A binder for this site has to satisfy two kinds of chemistry at once. The target, a rhodanese domain-containing protein from Gammaproteobacteria, presents a loop whose backbone offers hydrogen bonds, and around it small nonpolar patches lie among many charged side chains. All structures and binding effects described here are computed, and none has been measured.

Target sequence: MILSVPELVEQAKKLVNCVSAAEAFKSKSATFIDVREPEECTASPVENSITIPRGVLEMNIAKHCTDAEMEIYVHCASGGRAALAAEQLQRIGYKNVKAISSPHDDVRQAQKNQ

The starting design is a 69-residue minibinder that meets the target with two helices: MSREERRRRIVRRIEREFYDFLARNMGRILRRLKRRLAGNELADAYLDYIGDQFMIYAMRQLRRLLQFL

Here is the predicted structure of the unmutated complex.
Amino acid sequence: MILSVPELVEQAKKLVNCVSAAEAFKSKSATFIDVREPEECTASPVENSITIPRGVLEMNIAKHCTDAEMEIYVHCASGGRAALAAEQLQRIGYKNVKAISSPHDDVRQAQKNQ
Amino acid sequence: MSREERRRRIVRRIEREFYDFLARNMGRILRRLKRRLAGNELADAYLDYIGDQFMIYAMRQLRRLLQFL
Repeated sequence: MILSVPELVEQAKKLVNCVSAAEAFKSKSATFIDVREPEECTASPVENSITIPRGVLEMNIAKHCTDAEMEIYVHCASGGRAALAAEQLQRIGYKNVKAISSPHDDVRQAQKNQ
Repeated sequence: MSREERRRRIVRRIEREFYDFLARNMGRILRRLKRRLAGNELADAYLDYIGDQFMIYAMRQLRRLLQFL
């Protein structure tokens, strides 16, 4: 059977820790990863987030996150890509990864309030 | 500033305003729908996926339209 993408997202959300943007941006030491497509990031950047589009996340994450214990938050436009990405990072071996479930506007506002 | 640089600035400004407006309103709509469907984890995941896909698609269509400027 082939899973639909929403079913895959549902499974990912059961396996990862999902938090609000407001909670995530309380951290001053965390690494924030923006997995939106380049067009989205160029149009509406989230400052201090490392841009790694979802499709190349696995190939590029080690350049930025070298310690399995690093605190990592992943965000996207509405939370679906972030959940999938966080699950993948856990599979790779990162132990402190959370998905931001908040939509982009909340992420942007939380970052500005930091 | 060259004409091409000015055009690029205008396009980026339109893209920013368009994306920010859509992202804000999409967030409001999805939050409202998630409340009406509370307790359904699959529906919640559908809405996350739809929100992500909508934003990708909308920006791609906008960029296609703006390439004629």

The first variant changes alanine 45 to leucine and arginine 60 to glutamine, both in binder helix 2. Ala45 rests against target Val9 and Glu10, while Arg60 only grazes target Glu37. Once both changes are made, the binder is predicted to grip far more loosely than the starting design, which remains the working design. No reliable pose emerges. Leucine may be too large for the space, but the two changes cannot be separated.

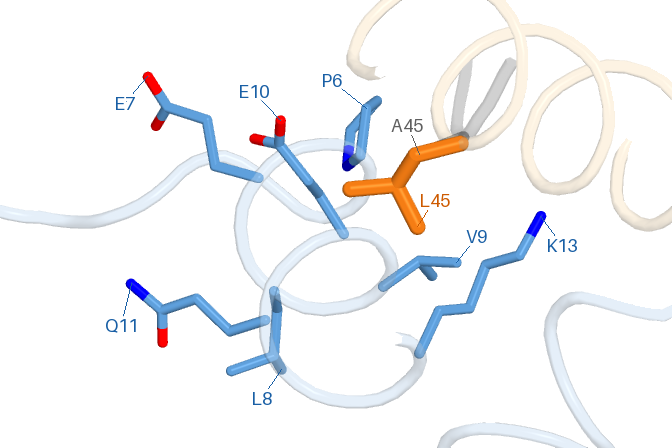
Alanine 45 to leucine, overlaid on the earlier pose, with the old side chain gray, the new one orange, and target residues including Val9 and Glu10 blue. Here and below, any dashes link polar atoms that lie close in one sampled model; the discussion ignores those that don't recur across predictions.

Next come aspartate 20 to arginine in helix 1 and aspartate 52 to glutamate in helix 2. Asp20 hydrogen-bonds to target Ser44 and pairs with target Arg108. Asp52 bonds to the backbone of target Ala77, Ser78, Gly80 and Arg81, and forms a salt bridge with that arginine. The pair is expected to weaken the complex and is dropped. The pose is too uncertain to show why.

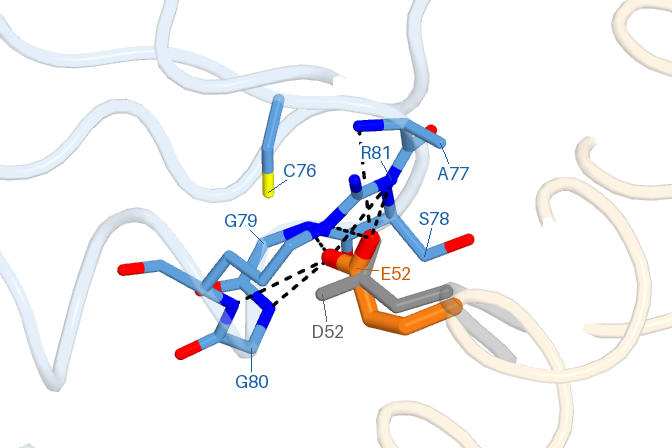
Aspartate 52 to glutamate beside the target loop from Cys76 to Arg81.

Tyrosine 49 to isoleucine and glycine 51 to histidine alter helix 2, where Tyr49 lies on target Val5 and Pro6 and Gly51 just reaches target Ser78. The predicted effect is a probable wash, and neither is kept. Ile49 meets target Val5 and Val9, and His51 leans on target Ser78, so gains and losses may cancel.

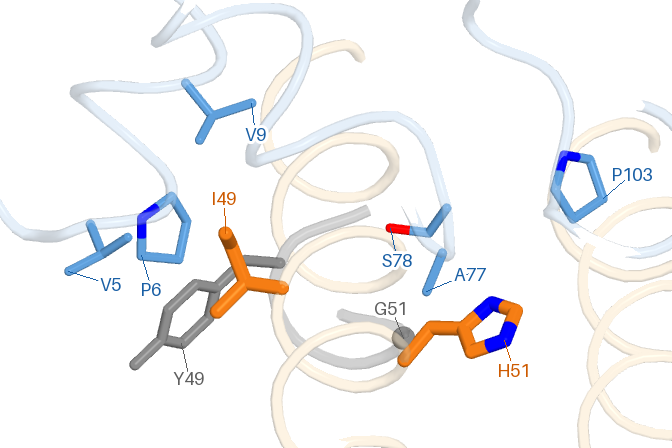
Tyrosine 49 to isoleucine and glycine 51 to histidine, with target Val5, Pro6, Val9 and Ser78.

Aspartate 20 to arginine returns, now with glycine 27 to serine in helix 1. Asp20 contacts target Ser44 and Arg108, and Gly27 skims target Pro103. Provided both changes are present, the modelled hold tightens, and this becomes the working design. Arg20 keeps the bond to Ser44 despite facing the like charge of Arg108, while Ser27 sits against Pro103 and hydrogen-bonds to target Asp106. Either change could supply the gain.

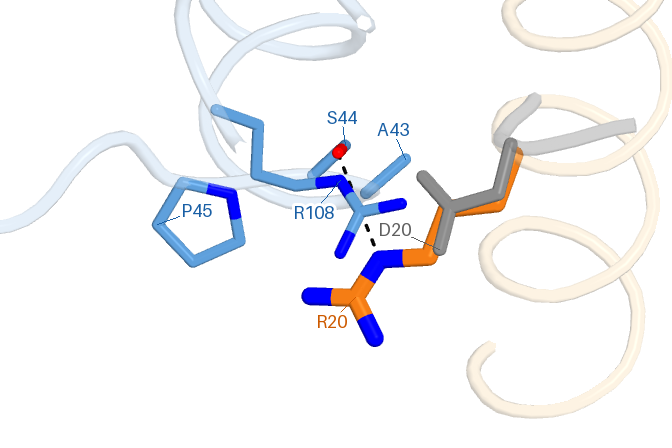
Aspartate 20 to arginine near target Ser44 and Arg108.

Arginine 16 to phenylalanine replaces a helix 1 residue that rests on target Ala43. After this change, predicted affinity is far lower, so arginine stays. The ring hardly reaches target Ala43 or Arg108, and binder Arg20 and Ser27 lose their hydrogen bonds to the target, suggesting that the helix seats differently.

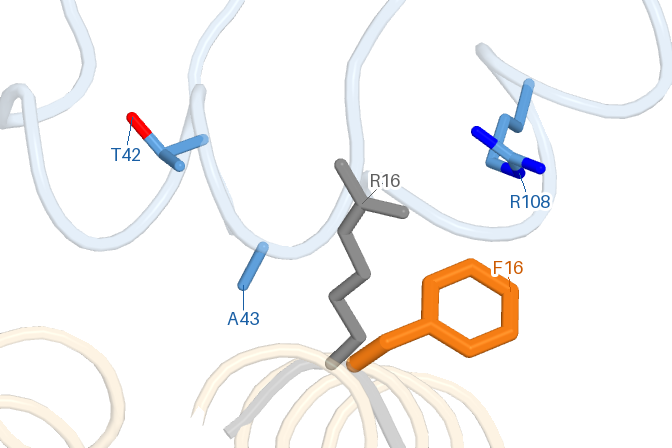
Arginine 16 to phenylalanine near target Thr42, Ala43 and Arg108.

Tyrosine 46 to alanine trims a helix 2 side chain lying on target Pro6. Once it is made, the binder is predicted to grip more tightly, and the change is kept. Alanine still touches Pro6, and the backbones of binder Asp48 and Asp52 gain hydrogen bonds to target Ser78. Less bulk may let the helix settle better.

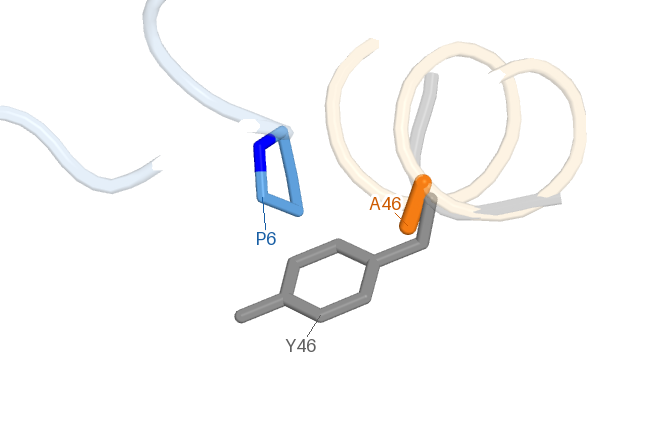
Tyrosine 46 to alanine beside target Pro6.

Glutamine 53 to methionine affects a helix 2 position with no lasting target contact. It is expected to leave the complex about as strong and is not adopted. Methionine finds no partner either, which probably explains the indifference.

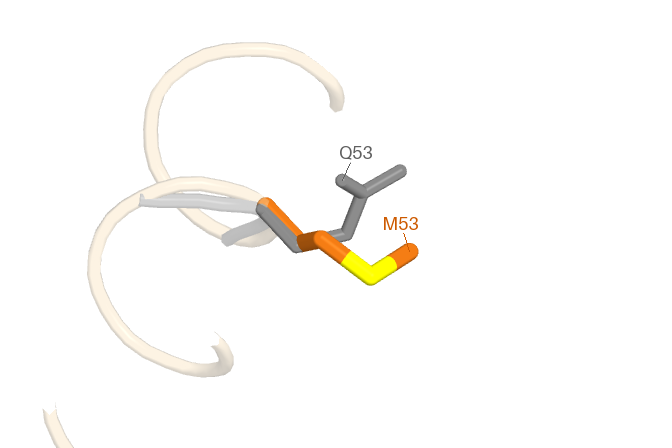
Glutamine 53 to methionine, with no target residue near enough to draw.

Glutamate 17 to phenylalanine, in helix 1, also replaces a residue without a steady target partner. The computed verdict is a probable improvement, and it joins the working design. Phenylalanine makes no steady contact either, so the interface does not explain the gain.

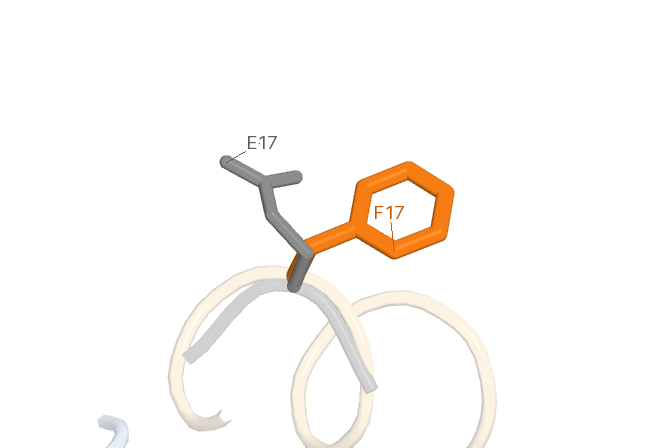
Glutamate 17 to phenylalanine, with no target residue near enough to draw.

Methionine 55 to asparagine alters the helix 2 residue covering target Ala77. With asparagine present, the modelled hold loosens greatly, so methionine stays. Asn55 has no steady target contact, and binder Ser27 loses its bond to target Asp106. A short polar amide seems a poor substitute for a long nonpolar chain against a methyl group.

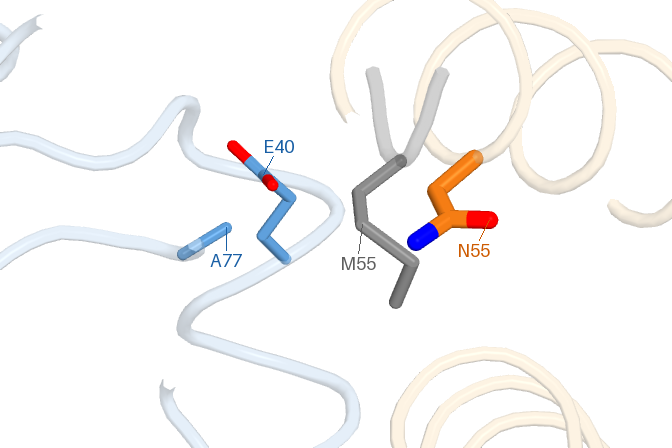
Methionine 55 to asparagine near target Glu40 and Ala77.

Tyrosine 19 to lysine comes with leucine 42 to arginine. In helix 1, Tyr19 hydrogen-bonds to target Arg36 and Glu40 and nestles among target Glu40, Ala43, Ser44 and His104. In helix 2, Leu42 lies across target Pro6, Glu7 and Glu10. After both changes, predicted affinity is far lower, and they are discarded. There is no dependable pose, though placing charges at two packed positions is a plausible cause.

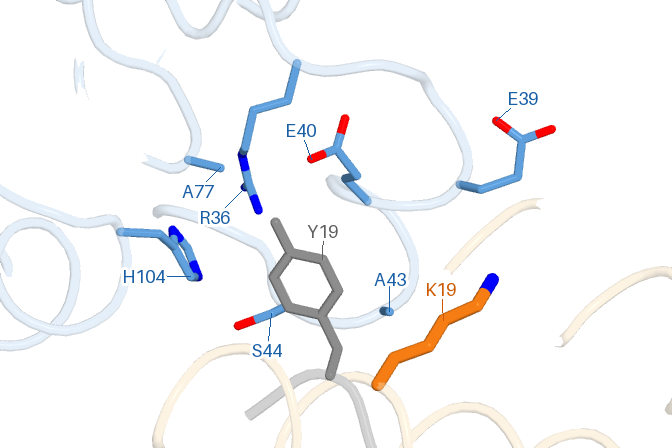
Tyrosine 19 to lysine among target Arg36, Glu40, Ala43, Ser44 and His104.

Arginine 24 to proline replaces a helix 1 residue that touches target Asp105 and sits near target Arg108. Once it is made, the binder is expected to grip more loosely, and arginine is retained. Proline still touches Asp105, but hydrogen bonds from binder Ser27 and Asp48 disappear. Lacking a backbone amide hydrogen, proline may distort the helix.

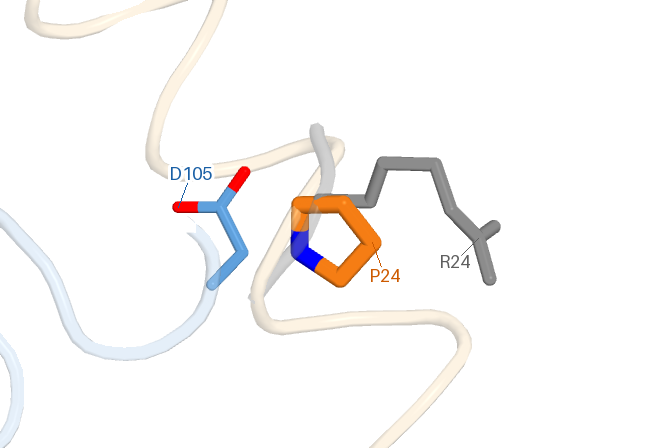
Arginine 24 to proline beside target Asp105.

Methionine 59 to arginine and arginine 60 to asparagine are neighbours in helix 2. Met59 brushes target Glu39 and Ala43, and Arg60 has no steady partner. Together they are expected to weaken the complex and are left out. Arg59 rests on Glu39 without a salt bridge and Asn60 stays unengaged, which leaves the loss unexplained.

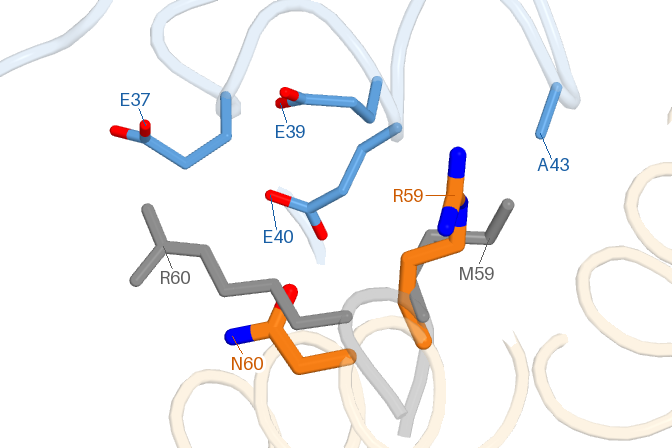
Methionine 59 to arginine and arginine 60 to asparagine, with target Glu37, Glu39, Glu40 and Ala43.

Aspartate 52 to glutamate is now tried alone, lengthening the side chain that engages the target's loop backbone and Arg81. The prediction is a probable impairment, so aspartate stays. Glutamate keeps the salt bridge and even adds contacts with target Cys76 and Gly79. Its extra methylene may make the fit strained, a reminder that more contacts need not mean a better design.

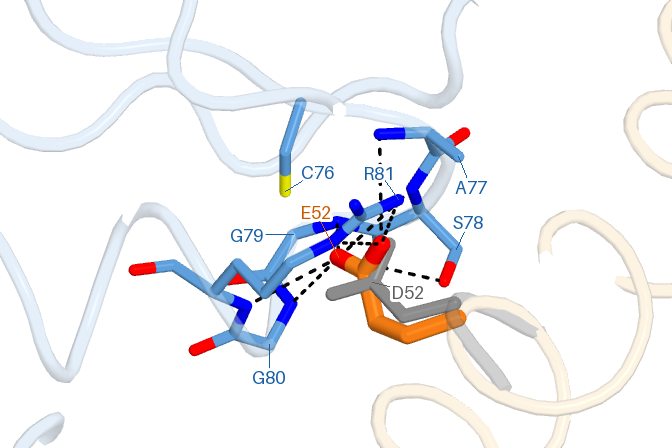
Aspartate 52 to glutamate with target Cys76 through Arg81.

Arginine 20 to asparagine is paired with serine 27 to glycine. Arg20 contacts target Ser44 and Arg108, and Ser27 contacts target Pro103 and Asp106. With both present, the modelled hold is about the same, and the working design stands. Asn20 keeps the Ser44 bond, Gly27 loses the Asp106 bond, and binder Met26 meets target Ser78. Relief of charge repulsion may offset the lost bond.

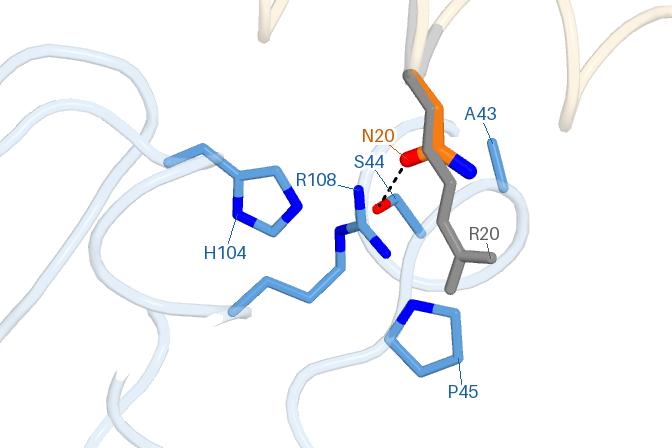
Arginine 20 to asparagine near target Ser44 and Arg108.

Serine 27 to histidine accompanies aspartate 44 to tyrosine. Ser27 bonds to target Asp106, and Asp44, in helix 2, forms a salt bridge with target Lys13. After these changes, computed affinity is lower, and neither is kept. His27 touches target Pro103 without the hydrogen bond, and Tyr44 scarcely reaches Lys13. Either lost polar contact, or the added bulk, could be responsible.

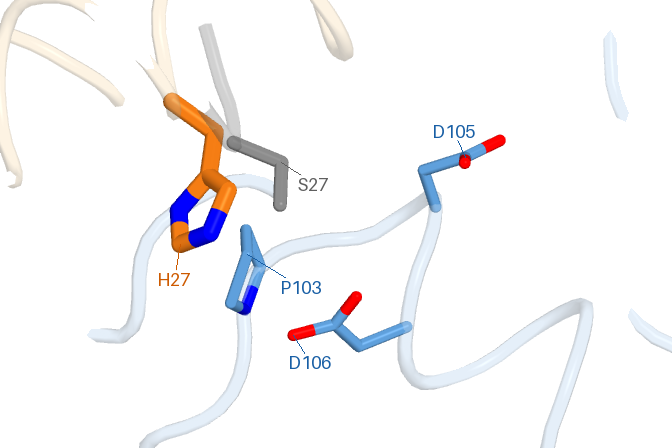
Serine 27 to histidine near target Pro103, Asp105 and Asp106.

Isoleucine 56 to glycine removes a helix 2 side chain lying against target Glu37 and Arg81. Once it is made, the predicted grip is looser, so isoleucine remains. Glycine only grazes target Glu40, and probably costs both packing and helix stability.

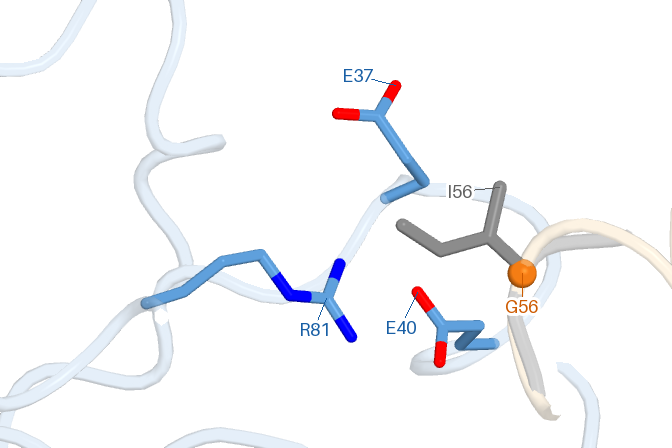
Isoleucine 56 to glycine near target Glu37, Glu40 and Arg81.

Tyrosine 19 to leucine exchanges the ring that bonds to target Arg36 and Glu40 and lies against target His104. This is expected to weaken the complex greatly and is rejected. Leucine retains only the contact with target Ala43. Nonpolar character alone appears insufficient where tyrosine supplies both a broad face and a hydroxyl.

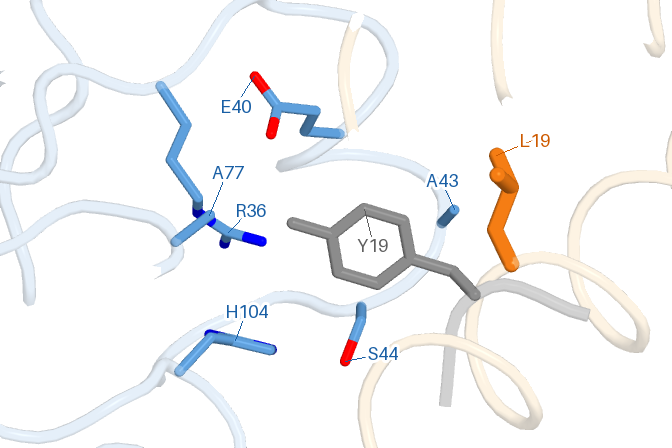
Tyrosine 19 to leucine among target Arg36, Glu40, Ala43 and His104.

Glutamate 41 to arginine reverses a helix 2 charge sitting against target Glu10. The predicted effect is a probable wash, and glutamate stays. Arginine touches Glu10 without a salt bridge, while the backbone of binder Leu42 loses its bond to that residue, perhaps cancelling any relief from repulsion.

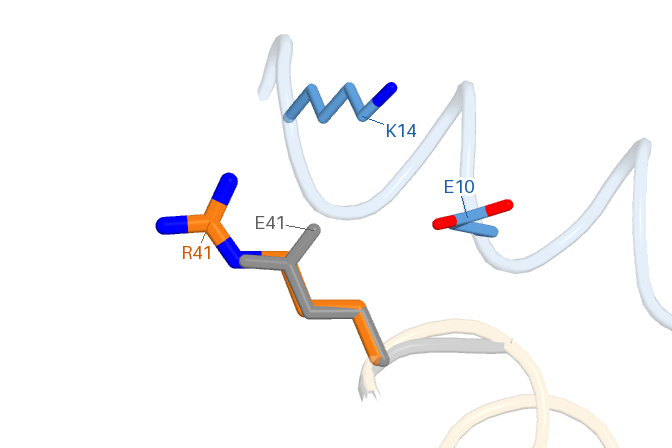
Glutamate 41 to arginine near target Glu10 and Lys14.

Glutamate 15 to tryptophan in helix 1 is combined with arginine 63 to asparagine in helix 2. Glu15 skims target Ala43, and Arg63 rests on target Glu39. With both present, the modelled hold loosens greatly, and they are dropped. Trp15 presses on Ala43, Asn63 nearly loses Glu39, and binder Tyr19 comes away from target His104. Disturbing that tyrosine may contribute, but neither change is isolated.

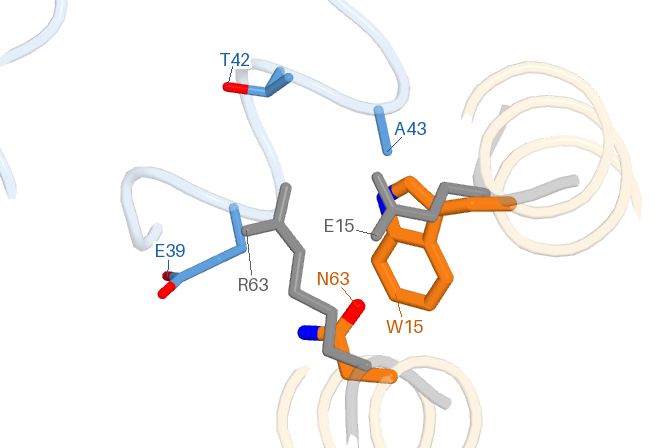
Glutamate 15 to tryptophan and arginine 63 to asparagine, with target Glu39, Thr42 and Ala43.

The best design overall carries glutamate 17 to phenylalanine, aspartate 20 to arginine, glycine 27 to serine and tyrosine 46 to alanine. It is predicted to bind far better than the start, and its interface is modelled with confidence.

Final sequence: MSREERRRRIVRRIERFFYRFLARNMSRILRRLKRRLAGNELADAALDYIGDQFMIYAMRQLRRLLQFL

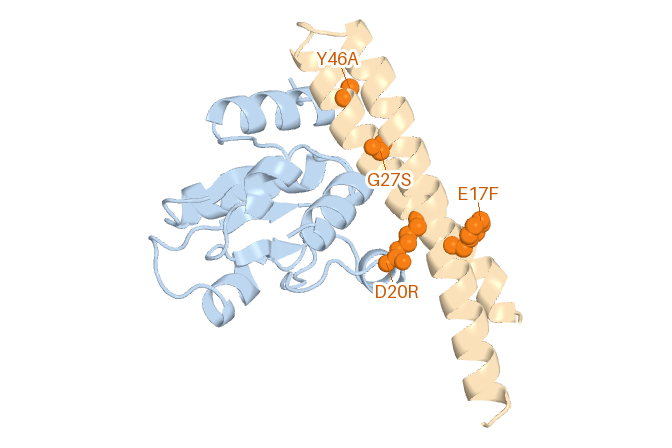
The final complex, with the target pale blue, the binder pale orange, and side chains that differ from the start as orange spheres.

The predictions favor a binder with two polar anchors: tyrosine at 19, bonding to target Arg36 and Glu40, and aspartate rather than glutamate at 52, reaching the target's loop backbone and Arg81. Nonpolar side chains support them, with binder Met55 on target Ala77 and binder Ile56 on target Glu37 and Arg81. Alanine is preferred to tyrosine at binder position 46, and arginine to phenylalanine at 16. Phenylalanine at 17 helps for reasons the contacts do not reveal. Binder Arg20 and Ser27 help as a pair, although asparagine and glycine there do about as well.

The changes tried at binder positions 41, 49, 51 and 53 make little predicted difference. The predictions disfavor proline at 24 in helix 1, loss of the tyrosine anchor, and shortening the side chains at 55 or 56. Evidence from paired changes alone also suggests caution with added bulk at binder positions 15, 27 and 45, and with replacing binder Leu42, Asp44, Met59, Arg60 or Arg63.